Interviewer: The target is a BLUF domain-containing protein from Sphingomonas: MHQIIYISTARPGITQADVDAVLTSSRANNARDGITGLLISDGTRFLQALEGQRKLVETAYDRIRRDARHRAAVILSSKDISDRQFGSWDMAFGGFGKIRDGGALRDVVDRLVAEVRDPNTRALFSGFTRIARKTAA

The starting binder is a nanobody, numbered sequentially along its chain: QVQLQESGGGLVQAGGSLRLSCAASGITSIIENAAWYRQTPGKQRERIAIIYILGEASYVDSVKGRFTISRDDAKNTMYLQMNSLIPEDTAVYYCNLRLVGRRPGGNFWGRGTQVTVSS

The predicted pose of the binder on its target:
Amino acid sequence: MHQIIYISTARPGITQADVDAVLTSSRANNARDGITGLLISDGTRFLQALEGQRKLVETAYDRIRRDARHRAAVILSSKDISDRQFGSWDMAFGGFGKIRDGGALRDVVDRLVAEVRDPNTRALFSGFTRIARKTAA
Amino acid sequence: QVQLQESGGGLVQAGGSLRLSCAASGITSIIENAAWYRQTPGKQRERIAIIYILGEASYVDSVKGRFTISRDDAKNTMYLQMNSLIPEDTAVYYCNLRLVGRRPGGNFWGRGTQVTVSS
């Protein structure tokens, strides 16, 4: 079984409705293909984990990478796993909000990844919500 | 064993207000989103409001500015405040929850509560 975790830049003006449309379509495909994972966003970036059979995960990532709703996808982790880290999830969505108030998004993400057993996987998601945005100094 | 119970429906005069509640029991994970649907006889069930995990809400045009969805995660309860009601709002109202970590079909539905708006 294989896991990919990637980060990307959301296109300007992306909305919750845009993300809902993607999630509605992808959840049916993910159930068919046995793909589980988690998608979160702070309104400017996406972080996503995909888990399943390697070929199906790689095919899903290639399709996602080409999606116009984001750009500059970069793989942060790609590894074989013995156990799913996101259980039987077909693709959970963990918020869509501004990182400026990191407390609310951070609290939600911390609850979502609390059952994730791999500390490296958990740290990537927790770290996403803790990046302080530097103002021009 | 997740169970949803709607309350707050009933008969109200046009221009009046109602507050619907949806109490959830048996919740063992995070509510990803909650929604209110309504259905009139002979029509398909329509989603009229949804509230997401961080509190953002979306509405269909026919209820914007009159209805407000909210959630209280400490009580596992969702609300629909319905103001300026019109006879066209007459329907059975259903609450719906999606829990984090559920596969397709992991949505949960209440039994519905009747709202009747008289002229």

Where do they meet?

Designer: On a target surface comprising helical residues around Asp20 and Val108, the Met91 to Phe93 strand, and neighbouring loops. Every structure and binding outcome here is computed, not measured.

Interviewer: Take the binder replacements R98Y and P104R, in CDR3. Arg98 forms a salt bridge with target Asp90 but sits near the like-charged target Arg27; Pro104 has no steady contact. Does the mutant attach better?

Designer: No, about as before in the prediction, so the starting design stays. The pose shifts, Tyr98 hydrogen-bonds to the backbone of target Asp90, and Arg104 finds no partner. Losing an attraction and a repulsion together may even out.

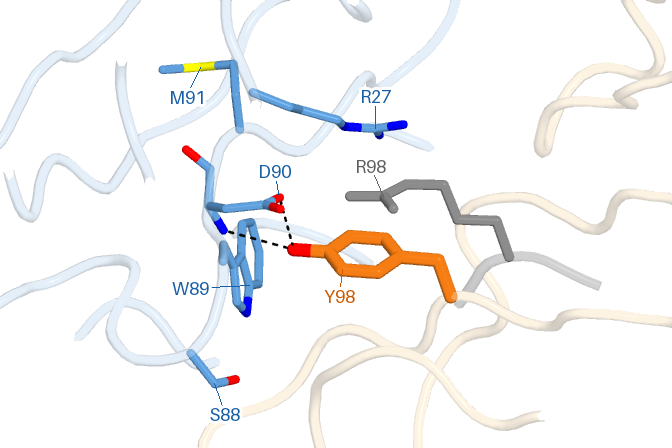
R98Y near target Arg27 and Asp90, with the old side chain gray, the new one orange and target residues blue. In every panel, a dashed line is a polar contact in that particular model; the text counts only contacts that most of the models share.

Interviewer: Is Y52S with R103L an upgrade? Tyr52, in CDR2, lies against target Gln16 and Asp20, hydrogen-bonding to the latter. Arg103, in CDR3, hydrogen-bonds to the backbone of target Ser88.

Designer: No, a predicted downgrade. The pose moves and neither new residue holds a contact. Serine is probably too short, and leucine's side chain cannot hydrogen-bond, so either could be responsible.

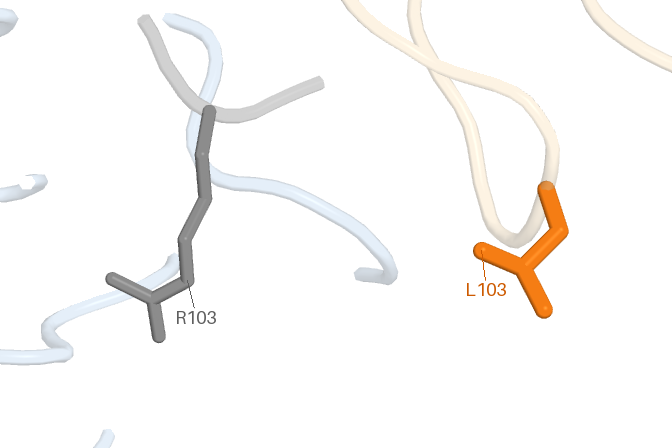
R103L, with the old binder laid onto the new pose and no target residue close enough to draw.

Interviewer: Are L54I and E56F, in CDR2, harmful or helpful? Leu54 nestles against target Gly95, Ala104, Leu105 and Val108, while Glu56 grazes target Gln16, Phe96 and Gly97.

Designer: Very harmful, the model suggests, and it cannot place the binder reliably. Isoleucine branches closer to the backbone and may fit leucine's niche poorly, or phenylalanine may crowd the target loop.

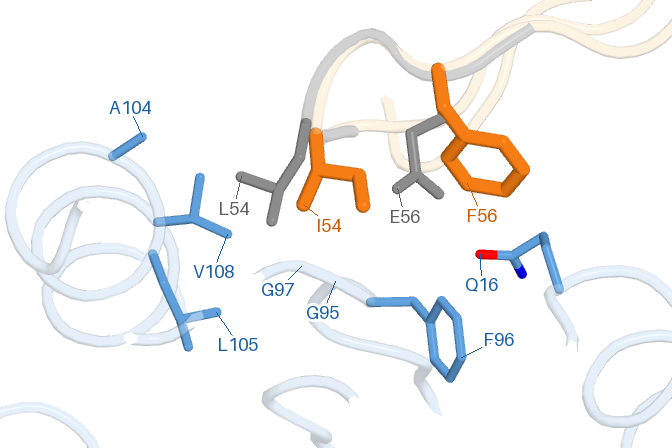
L54I and E56F near target Phe96, Leu105 and Val108, with the mutant laid onto the earlier pose.

Interviewer: Glu32, in CDR1, forms a salt bridge with target Arg27, and Gly101, in CDR3, brushes target Ser88, Trp89 and Ala92. Does attachment improve after E32I and G101W?

Designer: No, predicted attachment is far weaker, with no dependable pose. Isoleucine cannot supply the polar contact, and tryptophan may not fit where glycine does.

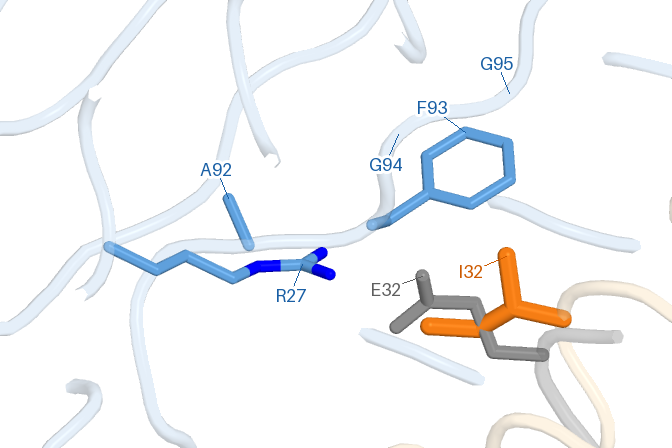
E32I near target Arg27, Ala92 and Phe93.

Interviewer: Is E32N with Y52W an upgrade? These replace the partners of target Arg27 and Asp20.

Designer: No, a computed downgrade, and the placement is uncertain. Removing both glutamate's charge and tyrosine's hydroxyl plausibly loosens the grip.

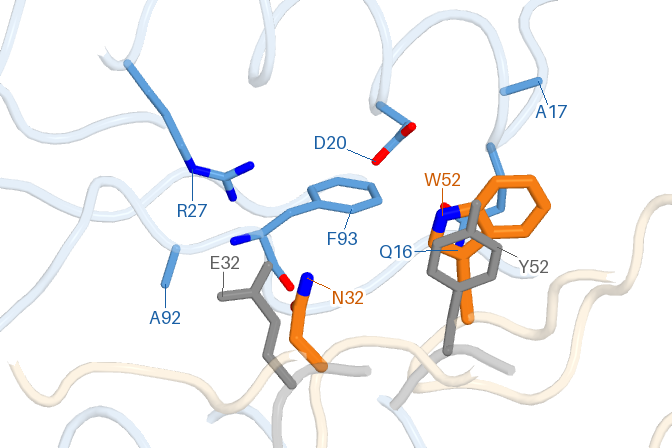
Y52W and E32N near target Asp20, Arg27 and Phe93.

Interviewer: In CDR3, Arg102 only skims target Ser88 to Asp90, and Pro104 has no lasting contact. Are R102P and P104R harmful or helpful?

Designer: Helpful, by prediction, and this becomes the best design so far. Pro102 rests against target Glu115, binder Arg103 gains a salt bridge to it, and binder Glu32 hydrogen-bonds to the backbone of target Phe93. Arg104 holds nothing. Moving the proline may reshape the loop favorably, though neither replacement is tested alone.

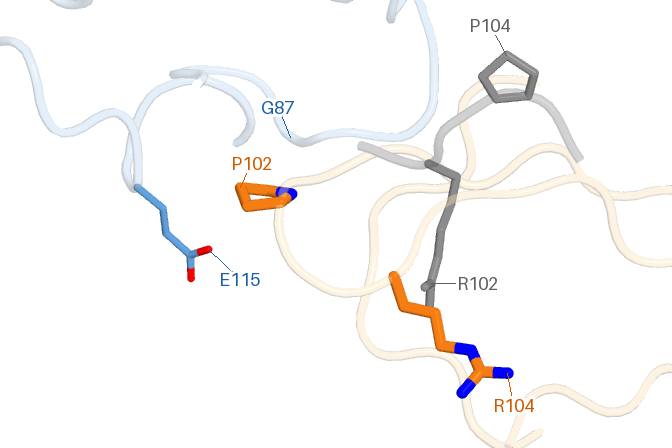
R102P and P104R near target Gly87 and Glu115, with the old binder laid onto the new pose.

Interviewer: Ser58, in CDR2, makes no steady contact. Does the binder attach better after S58V?

Designer: Yes, it is predicted to, and we keep it. Val58 sits against target Gln16, Ala17 and Asp20, while binder Tyr52 gains contact with target Leu23 and Phe93. Valine's methyl groups probably cover helix surface that serine leaves bare.

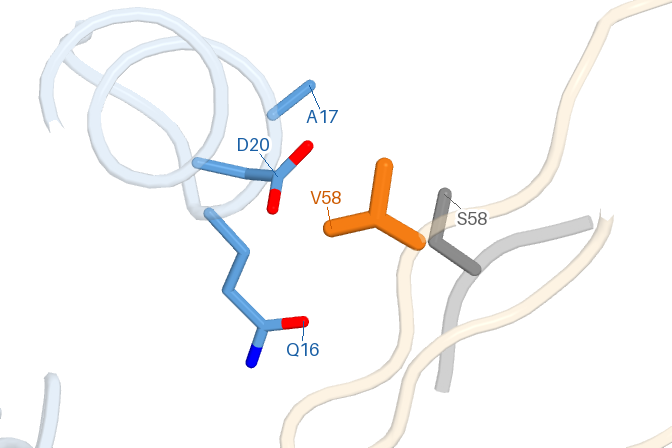
S58V beside target Gln16, Ala17 and Asp20.

Interviewer: Is L54I with P102R an upgrade? Leu54 occupies its niche by target Leu105, and Pro102 touches target Glu115.

Designer: No, a large predicted downgrade, without a trustworthy pose. Both mutants containing Ile54 fare badly, which casts suspicion on its shape, but this one also gives up the proline.

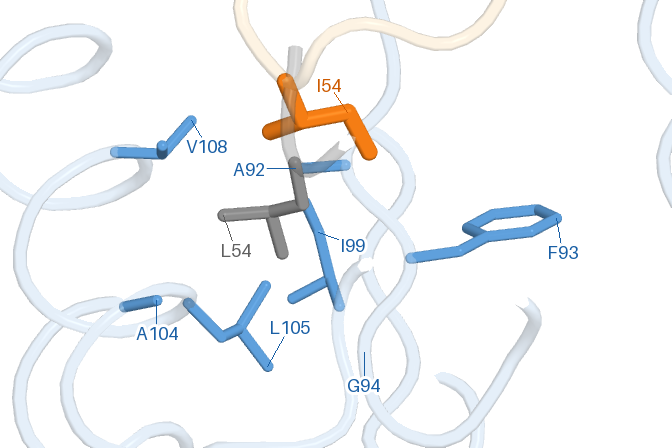
L54I near target Ala104, Leu105 and Val108.

Interviewer: Is Y52E harmful or helpful? Tyr52 hydrogen-bonds to target Asp20 and lies against target Leu23 and Phe93.

Designer: Very harmful, according to the model. Glu52 still touches target Phe93 but brings negative charge beside Asp20, and binder Val58 loses target Ala17 and Asp20. Repulsion and the missing ring are the likely causes.

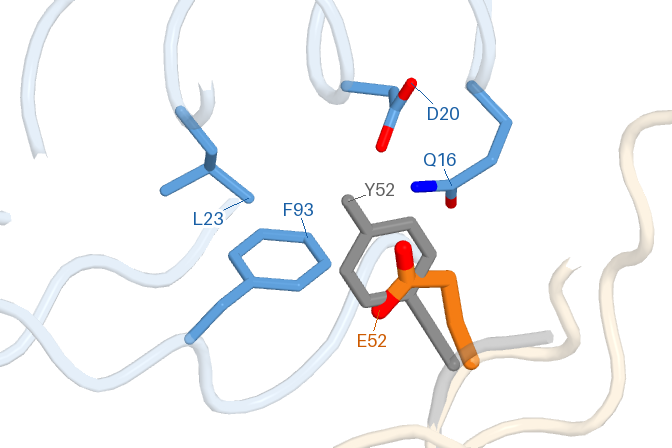
Y52E among target Gln16, Asp20, Leu23 and Phe93.

Interviewer: In CDR2, Ile53 touches target Gly94 and Val108. Glu56 now contacts target Gln16 and Phe96, hydrogen-bonding to the latter's backbone. Do I53V and E56G improve attachment?

Designer: Yes, modelled attachment is better, and both go forward. Val53 keeps target Val108, while Gly56 merely grazes target Gln16. Contacts are lost, so they don't explain the gain; perhaps glycine lets the loop turn with less strain.

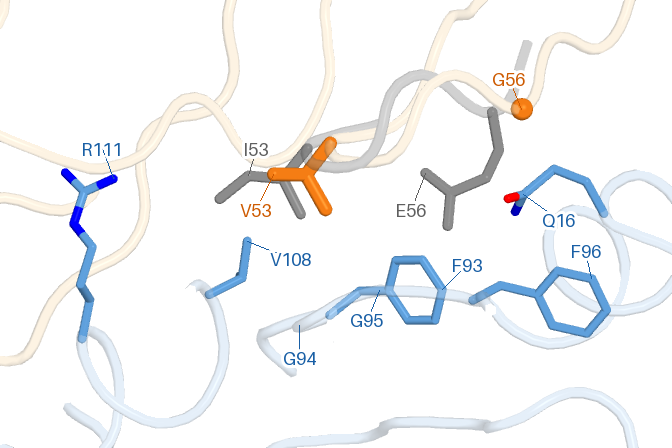
I53V and E56G near target Gln16, Phe96 and Val108.

Interviewer: Is A57H with R98N an upgrade? Ala57, in CDR2, brushes target Gln16. Arg98, still near target Arg27, pairs with target Asp90 and hydrogen-bonds to the backbone of target Met91.

Designer: No, a predicted downgrade. His57 adds no real contact, and Asn98 only skims target Arg27. Unlike the earlier tyrosine, asparagine makes no bond to Asp90, so reach may matter more here than charge.

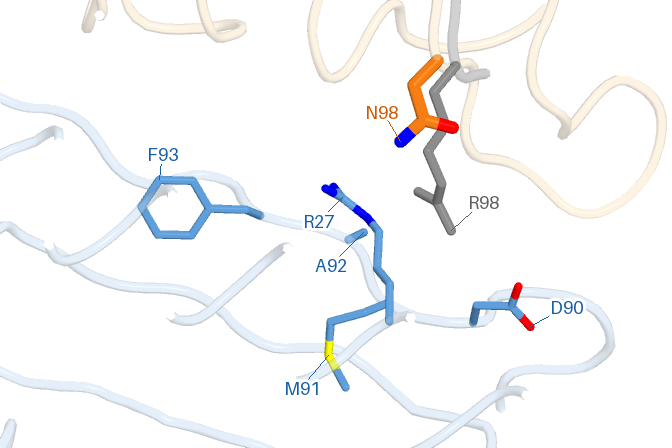
R98N near target Arg27, Asp90 and Met91.

Interviewer: In CDR1, Ile30 leans on target Arg111 and Leu112, and Ile31 has no steady partner. Are I30E and I31V harmful or helpful?

Designer: Helpful, the prediction says, giving a new best design so far. Glu30 keeps those contacts and adds a salt bridge to target Arg111, while Val31 stays unengaged. The charge pairing is the likelier reason, though the replacements come together.

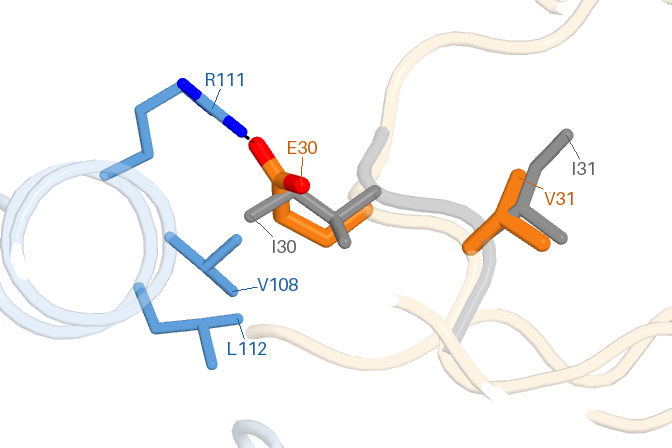
I30E and I31V near target Val108, Arg111 and Leu112.

Interviewer: Leu54 contacts target Gly95, Ala104 and Leu105, and Val100, in CDR3, touches target Ala92. Does the binder attach better after L54E and V100E?

Designer: No, it is expected to attach far less well, and no reliable pose emerges. Both put charge against nonpolar surface, probably shedding water without gaining a partner.

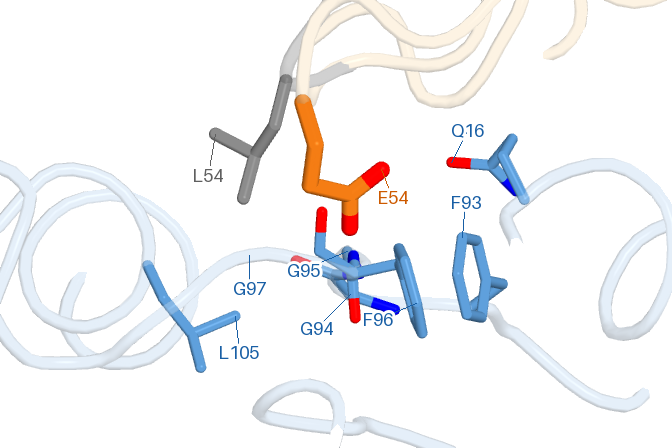
L54E near target Gly95, Phe96 and Leu105, with the mutant laid onto the earlier pose.

Interviewer: Is E30Q with Y52W an upgrade? Glu30 pairs with target Arg111, and Tyr52 hydrogen-bonds to target Asp20.

Designer: No, a modelled downgrade. Gln30 offers only a hydrogen bond to Arg111. Trp52 covers the same target residues as tyrosine but loses the bond to Asp20, and binder Val58 slips off that residue too. Either weakened polar link could account for it.

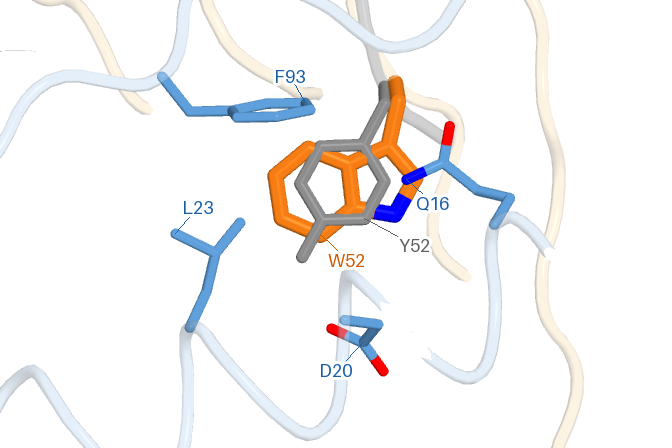
Y52W among target Gln16, Asp20, Leu23 and Phe93.

Interviewer: Are I50V and V100W harmful or helpful? Ile50, in CDR2, scarcely reaches target Asp20, and Val100 rests on target Ala92.

Designer: Very harmful in the prediction. Val50 remains marginal, while Trp100 spreads across target Phe86, Ala92 and Leu112. Binder Leu54 takes over target Val108 from Val53. The contacts don't explain so large a drop; the ring may strain the fit, or Val50 may support the binder's fold less well.

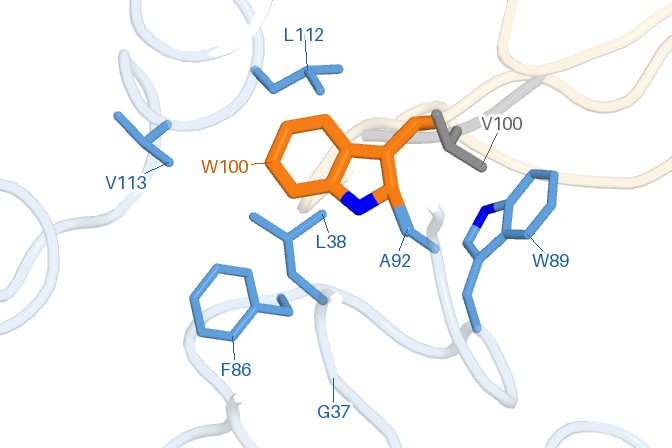
V100W near target Phe86, Trp89, Ala92 and Leu112.

Interviewer: Glu32 touches target Phe93 and hydrogen-bonds to its backbone, while Gly56 grazes target Gln16. Is attachment better after E32Y and G56I?

Designer: No, computed attachment is much poorer. Tyr32 holds no contact, Ile56 presses against target Gln16, Phe93 and Gly95, and the pose shifts, breaking binder Glu30's salt bridge to target Arg111. The added bulk may push the binder out of register.

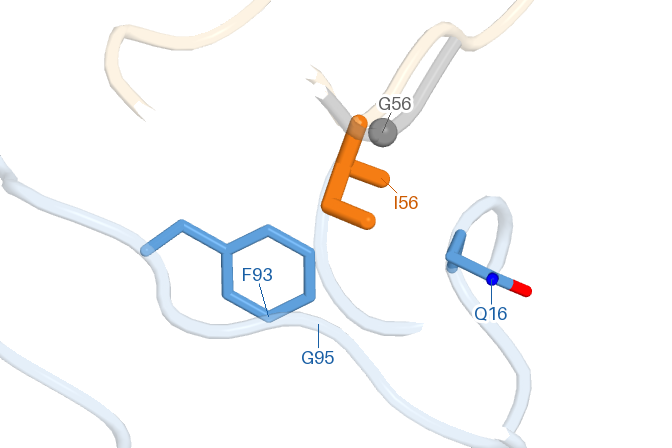
G56I near target Gln16, Phe93 and Gly95.

Interviewer: Is V100A with R103A an upgrade? Val100 contacts target Ala92, and Arg103 pairs with target Glu115.

Designer: No, a predicted downgrade. Ala100 makes a backbone hydrogen bond to target Trp89, and Ala103 just brushes target Ser88. That probably fails to repay the lost nonpolar contact and salt bridge.

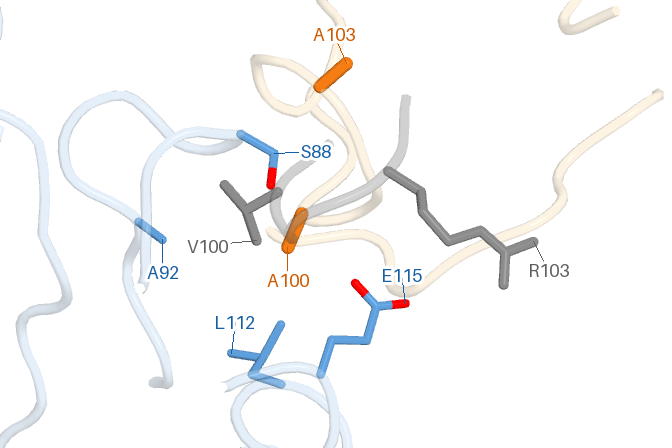
V100A and R103A near target Ser88, Ala92, Leu112 and Glu115.

Interviewer: Which design comes out best overall?

Designer: The one carrying I30E, I31V, I53V, E56G, S58V, R102P and P104R. It is predicted to bind far better than the start, with a confidently modelled interface. Its sequence is: QVQLQESGGGLVQAGGSLRLSCAASGITSEVENAAWYRQTPGKQRERIAIIYVLGGAVYVDSVKGRFTISRDDAKNTMYLQMNSLIPEDTAVYYCNLRLVGPRRGGNFWGRGTQVTVSS

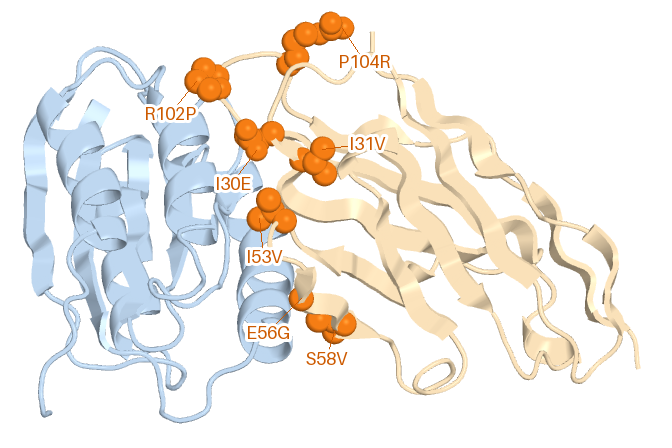
The final complex, with the target pale blue, the binder pale orange and side chains that differ from the start as orange spheres.

Interviewer: What does this target want from a binder?

Designer: The predictions favor a snug nonpolar centre ringed by matched polar groups. In CDR2, binder Tyr52 supplies a ring for target Leu23 and Phe93 and a hydroxyl for Asp20. Val58 covers the helix at target Ala17, Leu54 fits by target Ala104 and Leu105, and Val53 meets target Val108. In CDR3, a medium-sized Val100 suits target Ala92, and Pro102 sits by target Glu115.

Around them, binder Glu30 pairs with target Arg111, Glu32 bonds to the Phe93 backbone, Arg98 pairs with Asp90, Arg103 with Glu115, and framework Arg47 with Asp20.

The predictions argue most clearly against negative charge at binder position 52. Paired replacements also warn, less conclusively, against charge at 54 or 100, isoleucine at 54, bulk at 56, 100 or 101, and giving up Glu32. More contact alone does not guarantee better predicted binding.